# Mutating a nanobody against a bacterial transcriptional regulator

The starting design was a 119-residue nanobody modelled against a bacterial transcriptional regulator, whose sequence here may cover only one domain. All structures and binding effects are computed estimates that only experiments could confirm. Residues are numbered sequentially along each chain, not by an antibody scheme.

Target: MDSQEFKRLRKKLGKNQRQMAELLAVSLKAIHSYEQGWRTVPPAVARQVYFLTSRLGAGDHRPCWDVTGCPEERKVNCPAWEFRSGEICWFVNGTLCDGTARKSWDDKMLVCRNCKMFANRVAD

Starting design: QVKLQESGGGLVQPGESLTLSCAVSVRTFDDYIMGWYRQAPGKQREMVASIFSDGDADYLDSVKGRFTVSRDNTKNTVKLQMNSLKPEDTAIYYCNALDLTYSGDYDYWGQGTQVTVSS

Co-folded model of the target and the binder:
């Protein structure tokens, strides 16, 4: 998540920087630094922003394994299944999209940004 | 309406000092993050310093130790003390107020004051 995306999503959430700091439980200085590009948005903060953004609308409630047609063996061994997180699978690292888990959440997001589960629920 | 007026710009020699001042016409000054930005010819505007209502401040790396931002919440003023000025500091300097009372993005800008450091 870059500074422009963070600012856009803050505006989409209808929050000023002070309200955003309270909502994400970070300092006002941190929020300001993210939006100026002086500090990188941490993955933990980015996940919270994406989660809250995904909850703004009436949302599609179908889990990722129904949307993507995930094979049964992959599904039952995936953290998204184990933790009942199929609606927000981008939040959970270690998911088995394309058969293997990515080493980091940033690498996972390279895949998720082009997935219907993220694009239709978060990016809008 | 928020009005910002910068003053204190001018022409100086390298190594000299300037103090910029910004008068801010607002009812509740504590609701604003105050900032100084600069824009050199042909470059994008960049943040130089910011200062929060509690007096905490942040600086662009290239000005750390040379520039000091301060605010007077009783006079609604912001100052930028610029020491050890270099030719690279030549720019129009803008005062900025980020409004923390609105949901969304409300910035207010002054007209700018020219700082020129001769070579």
């Amino acid at each position: 998540m870059d500074s422009q995306e963070f600012k856009r999503l803050r505006k989409k959430l209808g929050k000023n920087q002070r309200q955003m700091a309270e909502l994400l439980a970070v300092s006002l200085k941190a929020i300001h630094s993210y939006e100026q590009g002086w500090r990188t948005v941490p993955p933990a903060v980015a996940r919270q922003v994406y989660f809250l953004t995904s909850r703004l609308g009436a949302g599609d409630h179908r889990p990722c394994w129904d949307v993507t047609g995930c094979p049964e063996e992959r599904k039952v061994n995936c953290p998204a299944w184990e933790f009942r997180s199929g609606e927000i699978c981008w939040f959970v690292n270690g998911t088995l999209c394309d058969g293997t888990a990515r080493k980091s959440w940033d690498d996972k997001m390279l895949v998720c940004r082009n997935c219907k589960m993220f694009a239709n629920r978060v990016a809008d | 309406q928020v009005k910002l007026q910068e003053s204190g710009g001018g022409l100086v020699q390298p190594g000299e000092s300037l103090t910029l001042s910004c008068a801010v016409s607002v009812r509740t000054f504590d609701d604003y993050i105050m900032g100084w930005y600069r824009q050199a010819p042909g470059k994008q505007r960049e943040m130089v310093a910011s200062i929060f209502s509690d007096g905490d401040a942040d600086y662009l790396d290239s000005v750390k130790g040379r520039f000091t931002v301060s605010r007077d919440n009783t006079k609604n003023t912001v100052k930028l003390q610029m020491n050890s000025l270099k030719p690279e500091d030549t720019a129009i300097y803008y005062c900025n107020a980020l409004d923390l009372t609105y949901s969304g993005d409300y910035d207010y800008w002054g007209q700018g004051t020219q700082v020129t450091v001769s070579s």

The nanobody sat across helices and loops rich in positive charge. In CDR1, its Asp30 and Asp31 engaged the target's Arg18, and Ile33 lay against the target's Leu28 and His32. In CDR2, Phe52 covered the target's Leu28, Lys29 and His32, while Asp56 and Asp58 formed salt bridges with Lys29. Framework residues Tyr37, Met47 and Leu60 met the target's Gln36 and Trp38. CDR3 ran along the target's Gly14 to Arg18, and its Asp105 paired with the target's Lys7, Arg10 and Lys11.

## Trial 1: Tyr102 to Lys

Changing Tyr102 to Lys in CDR3 was predicted to be beneficial. The tyrosine had only grazed the target's Asn16, whereas the lysine made a backbone hydrogen bond to it. The binder's Met47 also reached the target's His32, although Asp30 lost its bond to Arg18 and Asp58 its salt bridge to Lys29. A flexible side chain may have let the loop settle better. This variant became the running best.

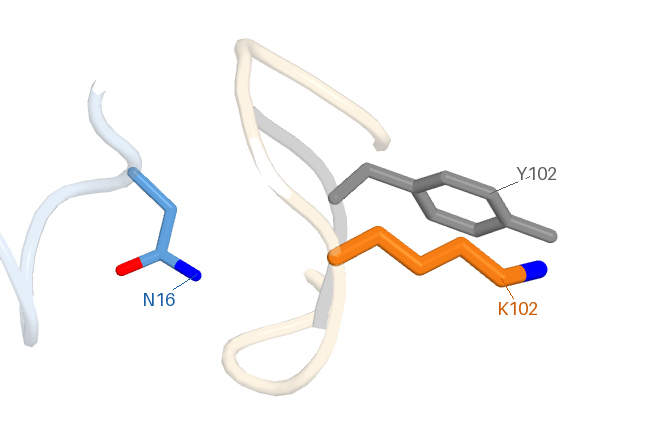
Tyr102 to Lys beside the target's Asn16, with the old side chain in gray, the new one in orange and the target in blue. In every panel, a dashed line is a polar contact in that particular model; only those that persist from model to model count as bonds in the text.

## Trial 2: Gly104 to Ser

With CDR3's Gly104 changed to Ser, predicted affinity fell. Glycine had brushed the target's Arg10, Lys15 and Asn16, but serine kept no steady contact. The neighbouring Ser103 gained a backbone hydrogen bond to Arg10, while the binder's Ile33 and Met47 slipped off the target's Leu28 and His32. The loop may favor glycine's backbone freedom here, and Gly104 was kept.

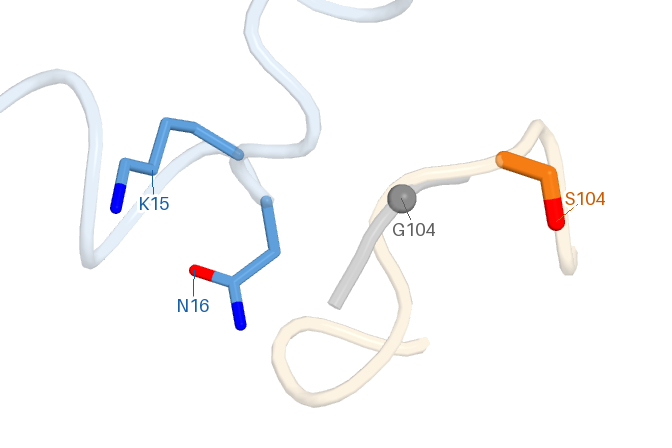
Gly104 to Ser, with the target's Lys15 and Asn16.

## Trial 3: Leu100 to Phe, Ser103 to Asp, Gly104 to Asp

Mutating Leu100 to Phe, Ser103 to Asp and Gly104 to Asp, all in CDR3, was predicted to be deleterious. No reliable binding pose emerged. Leu100 had rested against the target's Arg18 and Leu28 with a backbone hydrogen bond to Asn16, while the other two residues made only glancing contacts. Extra acid might seem suited to a basic surface, but this combination did not help and was dropped.

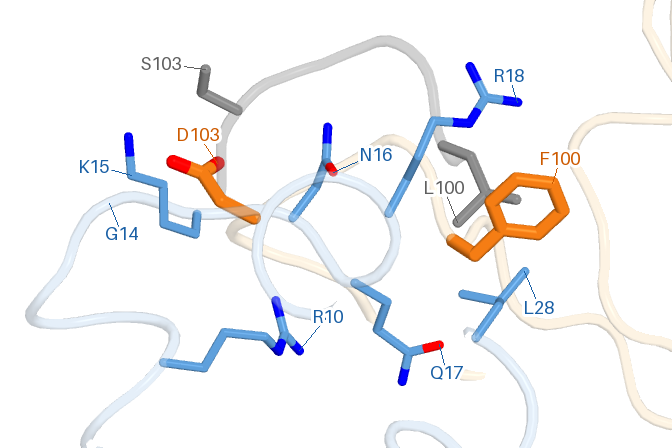
Leu100 to Phe and Ser103 to Asp, near the target's Asn16, Arg18 and Leu28.

## Trial 4: Phe52 to Trp, Gly104 to Arg, Asp105 to Trp

Phe52 to Trp in CDR2, with Gly104 to Arg and Asp105 to Trp in CDR3, was predicted to be severely damaging. The variant could not be placed with confidence. It enlarged the ring covering the target's Leu28, Lys29 and His32, added positive charge near Arg10, and removed the acid paired with Lys7, Arg10 and Lys11. Any of these could have hurt, and none was kept.

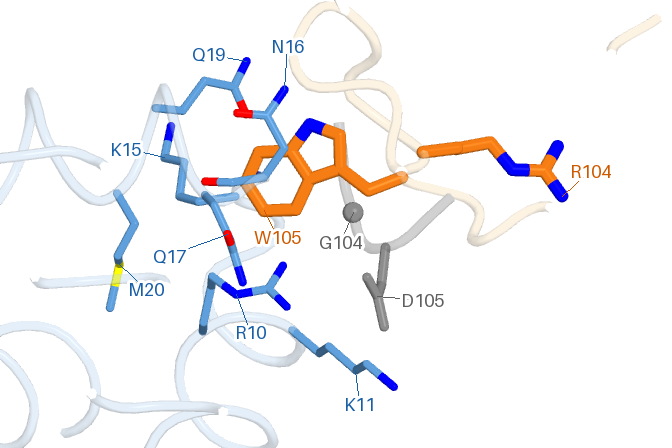
Asp105 to Trp and Gly104 to Arg, laid onto the earlier design's pose near the target's Arg10, Lys11 and Lys15.

## Trial 5: Asp58 to Arg, Ser103 to Ala, Asp105 to Phe

Predicted affinity fell steeply with Asp58 to Arg in CDR2 plus Ser103 to Ala and Asp105 to Phe in CDR3. Again there was no trustworthy pose. Asp58 had lain against the target's Lys29 and Trp38 and hydrogen bonded to Ser33. Arginine there might repel Lys29, and phenylalanine could not replace Asp105's salt bridges. The effects could not be separated, and the running best stood.

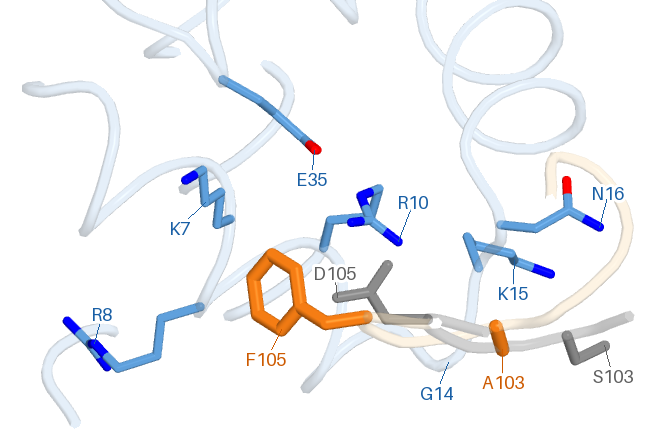
Asp105 to Phe and Ser103 to Ala, with the target's Lys7, Arg10, Lys15 and Glu35.

## Trial 6: Leu98 to Tyr

Leu98 to Tyr in CDR3 was predicted to be neutral. Leucine had touched only the target's Gln17, while tyrosine also reached His32 and hydrogen bonded to Arg10 and Gln17. However, the binder's Ile33 left the target's Leu28, and Met47 left His32 and Gln36. There appeared to be room for a ring, with gains and losses perhaps cancelling. The mutation was not carried forward.

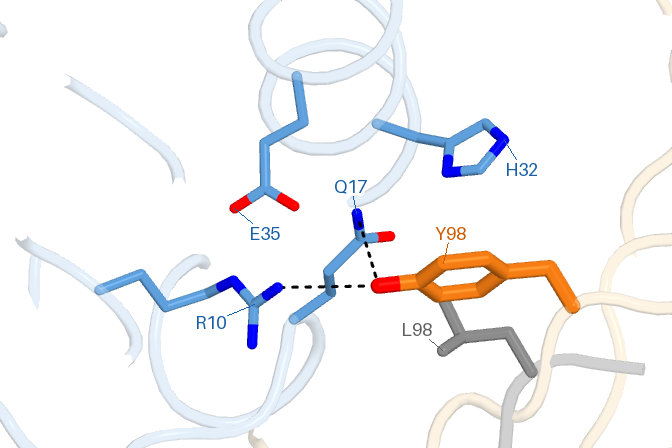
Leu98 to Tyr among the target's Arg10, Gln17, His32 and Glu35.

## Trial 7: Phe52 to Trp

Phe52 to Trp alone was expected to give a much weaker binder. The phenylalanine had fitted against the target's Leu28, Lys29 and His32, but tryptophan left no credible pose. Its larger ring system was probably a poor fit for this helical surface. This mutation could by itself have accounted for the outcome of trial 4, and Phe52 stayed.

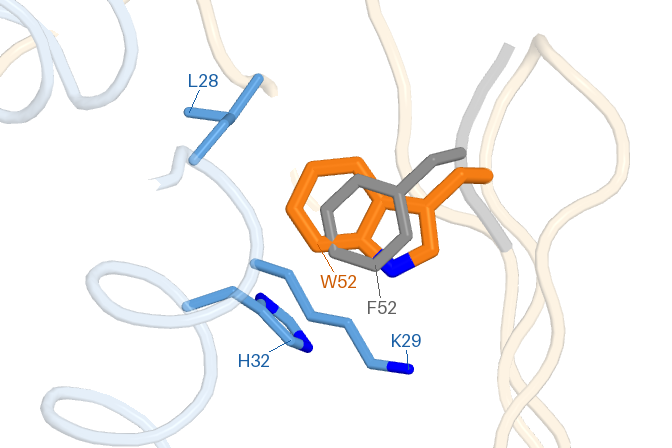
Phe52 to Trp against the target's Leu28, Lys29 and His32.

## Trial 8: Asp58 to Leu, Tyr59 to Leu, Leu98 to Phe

Combining Asp58 to Leu and Tyr59 to Leu in CDR2 with Leu98 to Phe in CDR3 was predicted to be advantageous. Leu58 gave up the hydrogen bond to the target's Ser33 but stayed against Lys29 and Trp38, whose carbon stem and ring suit a nonpolar partner. Position 59 still only skimmed Trp38, and Phe98 added His32 to its contact with Gln17. The binder's Asp30 and Tyr37 regained hydrogen bonds to the target's Arg18 and Gln36, while Lys102 lost its bond to Asn16. No single mutation could be credited, and all three entered the running best.

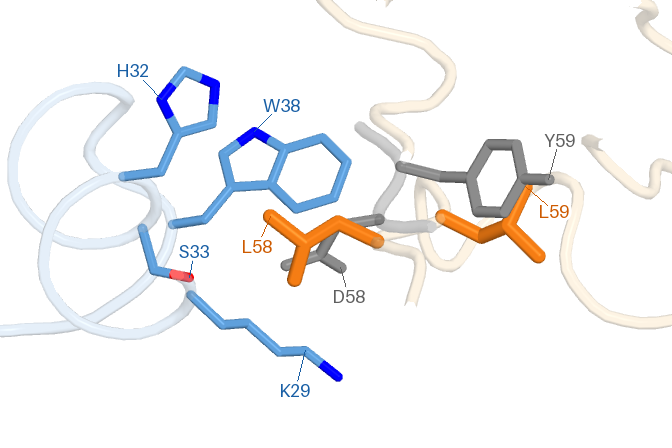
Asp58 to Leu and Tyr59 to Leu, near the target's Lys29, Ser33 and Trp38.

## Trial 9: Ser50 to Gly, Leu100 to His, Asp105 to Gly

A variant with Ser50 to Gly in CDR2 and Leu100 to His and Asp105 to Gly in CDR3 underperformed badly in silico. Its pose was unresolved. Ser50 had hardly met the target's His32, so the likelier costs were a polar ring facing the target's Leu28 and the loss of Asp105's salt bridges. Asp105 had also sat near the target's like-charged Glu35, but any relief from removing it was evidently insufficient. The variant was discarded.

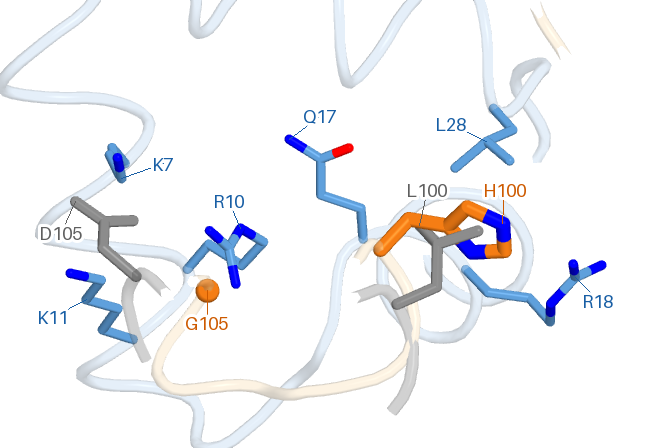
Leu100 to His and Asp105 to Gly, with the target's Lys7, Arg10, Lys11, Arg18 and Leu28.

## Trial 10: Leu58 to Glu

Leu58 to Glu in CDR2 was predicted to be deleterious. Glutamate kept the contacts with the target's Lys29 and Trp38 and added a salt bridge to Lys29. Meanwhile, the framework's Met47 and Leu60 came away from the target's Gln36 and Trp38. Nonpolar packing seemed to be worth more here than a charge pair, so Leu58 was retained.

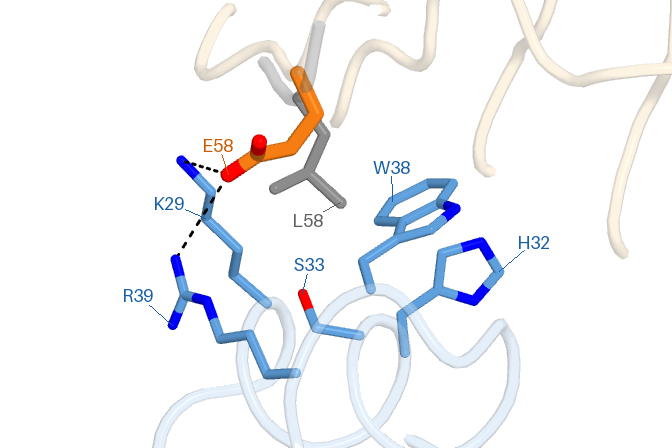
Leu58 to Glu, with the target's Lys29, Ser33 and Trp38.

## Trial 11: Tyr106 to Glu

Predicted affinity rose when CDR3's Tyr106 was changed to Glu. The tyrosine had no lasting target contact, whereas glutamate formed salt bridges with the target's Lys7 and Arg10. The binder's Asp107 also paired with Lys7, though Asp105 lost Lys11 and Ser103 lost its bond to Arg10. An acid at this position apparently matched the basic helix better. The variant became the running best.

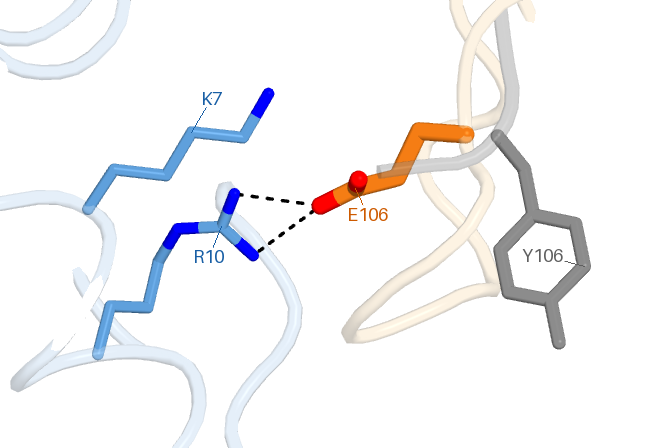
Tyr106 to Glu facing the target's Lys7 and Arg10.

## Trial 12: Ile33 to Phe

Ile33 to Phe in CDR1 was predicted to be strongly damaging. Isoleucine had lain against the target's His32, and phenylalanine reached Leu28 as well. The binder's Thr101 gained a backbone hydrogen bond to the target's Asn16, while Ala57 lost one to Lys29. These contacts did not explain so large a drop, although crowding was possible. Ile33 stayed.

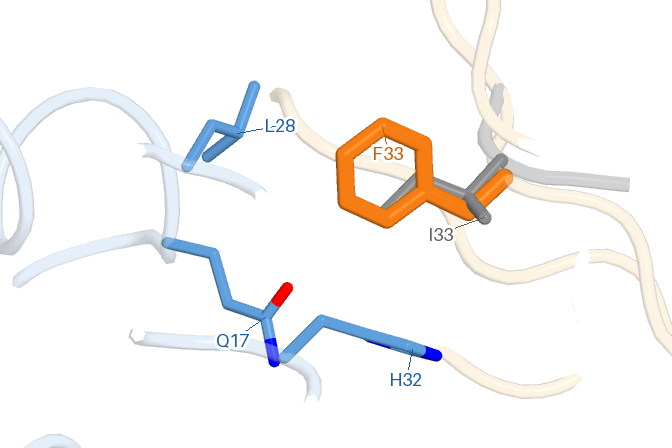
Ile33 to Phe near the target's Gln17, Leu28 and His32.

## Trial 13: Phe98 to Leu, Leu100 to Phe, Thr101 to Tyr

Changing Phe98 to Leu, Leu100 to Phe and Thr101 to Tyr in CDR3 was expected to yield a weaker binder. Leu98 no longer reached the target's His32. Phe100 still covered Arg18 and Leu28, with its backbone bonding to Arg18 instead of Asn16. Tyr101 took up a backbone bond to Asn16 and leaned on Arg18. CDR1's Asp30 and Asp31 both lost Arg18, suggesting that the new rings displaced useful polar contacts. The set was not kept.

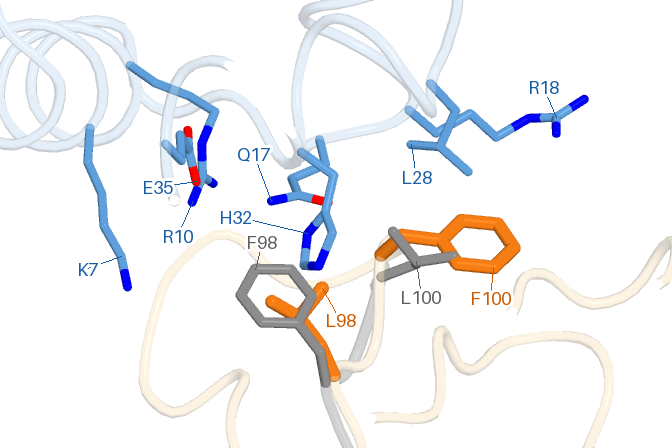
Leu100 to Phe and Phe98 to Leu, with the target's Gln17, Arg18, Leu28 and His32.

## Trial 14: Ala57 to Thr

Ala57 to Thr in CDR2 was predicted to be tolerated, with no clear gain or loss. Both residues made a backbone hydrogen bond to the target's Lys29, and nothing else shifted. The side chain probably mattered little to that bond. The running best kept alanine.

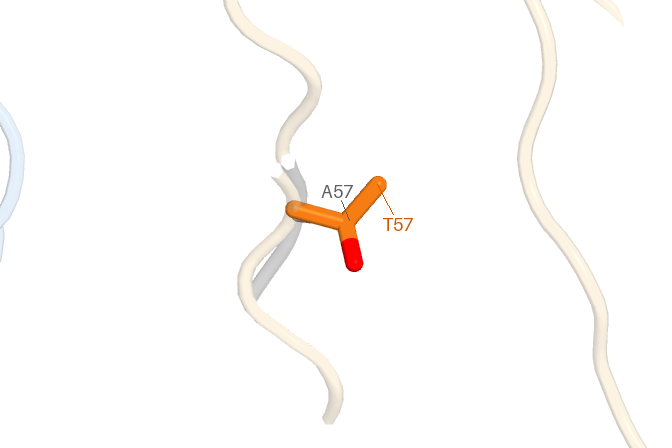
Ala57 to Thr, with no target residue close enough to be drawn.

## Trial 15: Phe98 to Leu, Ser103 to Asp, Glu106 to Tyr

With Phe98 to Leu, Ser103 to Asp and Glu106 to Tyr in CDR3, predicted affinity dropped sharply. Leu98 lost the target's His32, and Asp103 touched Gly14 but no longer Lys15. Tyr106 formed no stable contact, and the salt bridges from positions 106 and 107 disappeared. That fitted trial 11, though the other mutations may have contributed. The running best was unchanged.

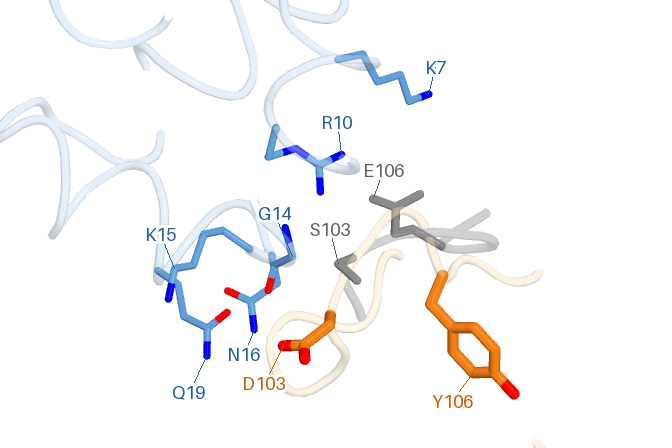
Ser103 to Asp and Glu106 to Tyr, with the target's Lys7, Arg10, Gly14 and Lys15.

## Trial 16: Phe52 to Tyr

The CDR2 variant Phe52 to Tyr underperformed in silico. Tyrosine met the same target residues, Leu28, Lys29 and His32, but the binder's Ala57 lost its bond to Lys29 and Leu60 left Trp38. Even an added hydroxyl may have nudged CDR2 out of place. Phe52 was retained.

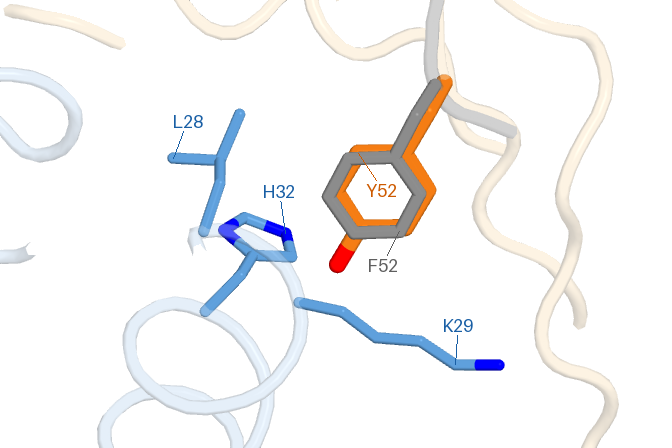
Phe52 to Tyr against the target's Leu28, Lys29 and His32.

## Trial 17: Ile33 to Ser, Phe52 to Leu, Leu59 to Val

Ile33 to Ser in CDR1, with Phe52 to Leu and Leu59 to Val in CDR2, was predicted to be deleterious. Ser33 let go of the target's His32, Leu52 fell short of Leu28, and Val59 remained marginal at Trp38. The binder's Ser50 and Leu58 picked up His32, but Phe98 lost it, and Asp56 and Ala57 lost their polar links to Lys29. The smaller side chains probably left the interface underfilled. None was adopted.

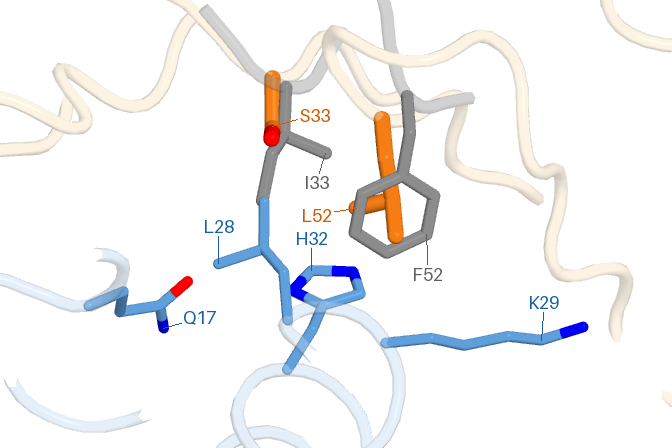
Phe52 to Leu and Ile33 to Ser, with the target's Gln17, Leu28, Lys29 and His32.

## The final design

The overall best came from trial 11, carrying Asp58 to Leu, Tyr59 to Leu, Leu98 to Phe, Tyr102 to Lys and Tyr106 to Glu. It was expected to be a much stronger binder than the starting design, with moderate confidence in its modelled interface.

Final design: QVKLQESGGGLVQPGESLTLSCAVSVRTFDDYIMGWYRQAPGKQREMVASIFSDGDALLLDSVKGRFTVSRDNTKNTVKLQMNSLKPEDTAIYYCNAFDLTKSGDEDYWGQGTQVTVSS

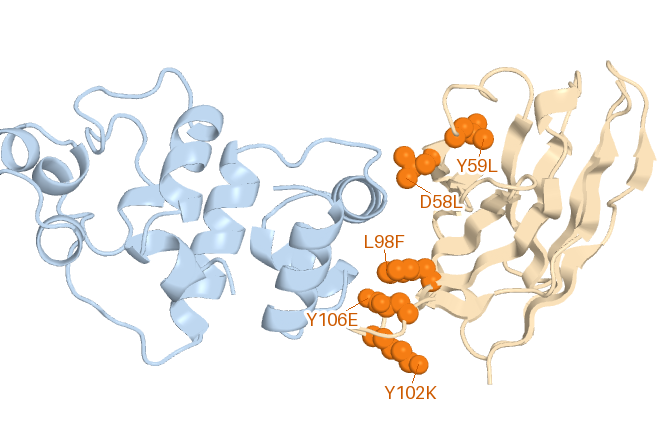
The final complex, with the target in pale blue, the binder in pale orange and the side chains that differ from the start as orange spheres.

## What this target wants from a binder

The predictions favor closely sized nonpolar side chains around the target's Leu28, Lys29, His32 and Trp38. On the binder, that means Phe52 rather than Trp or Tyr, Ile33 rather than Phe, and Leu58 rather than Glu. Phe98 and Leu100 extend this packing to the target's Gln17 and Arg18, though neither was tested in isolation, and the framework's Tyr37, Met47 and Leu60 cover Gln36 and Trp38.

Around that core, the predictions favor acids facing basic residues: the binder's Glu106 and Asp107 toward the target's Lys7 and Arg10, Asp31 toward Arg18, and Asp56 toward Lys29. They also favor Lys over Tyr at position 102 and Gly over Ser at 104. Replacing Asp105 warrants caution, since every variant that did so lost its pose, although each carried other mutations. Extra bulk at positions 33 and 52 is best avoided, as is trading nonpolar packing at 58 for a salt bridge.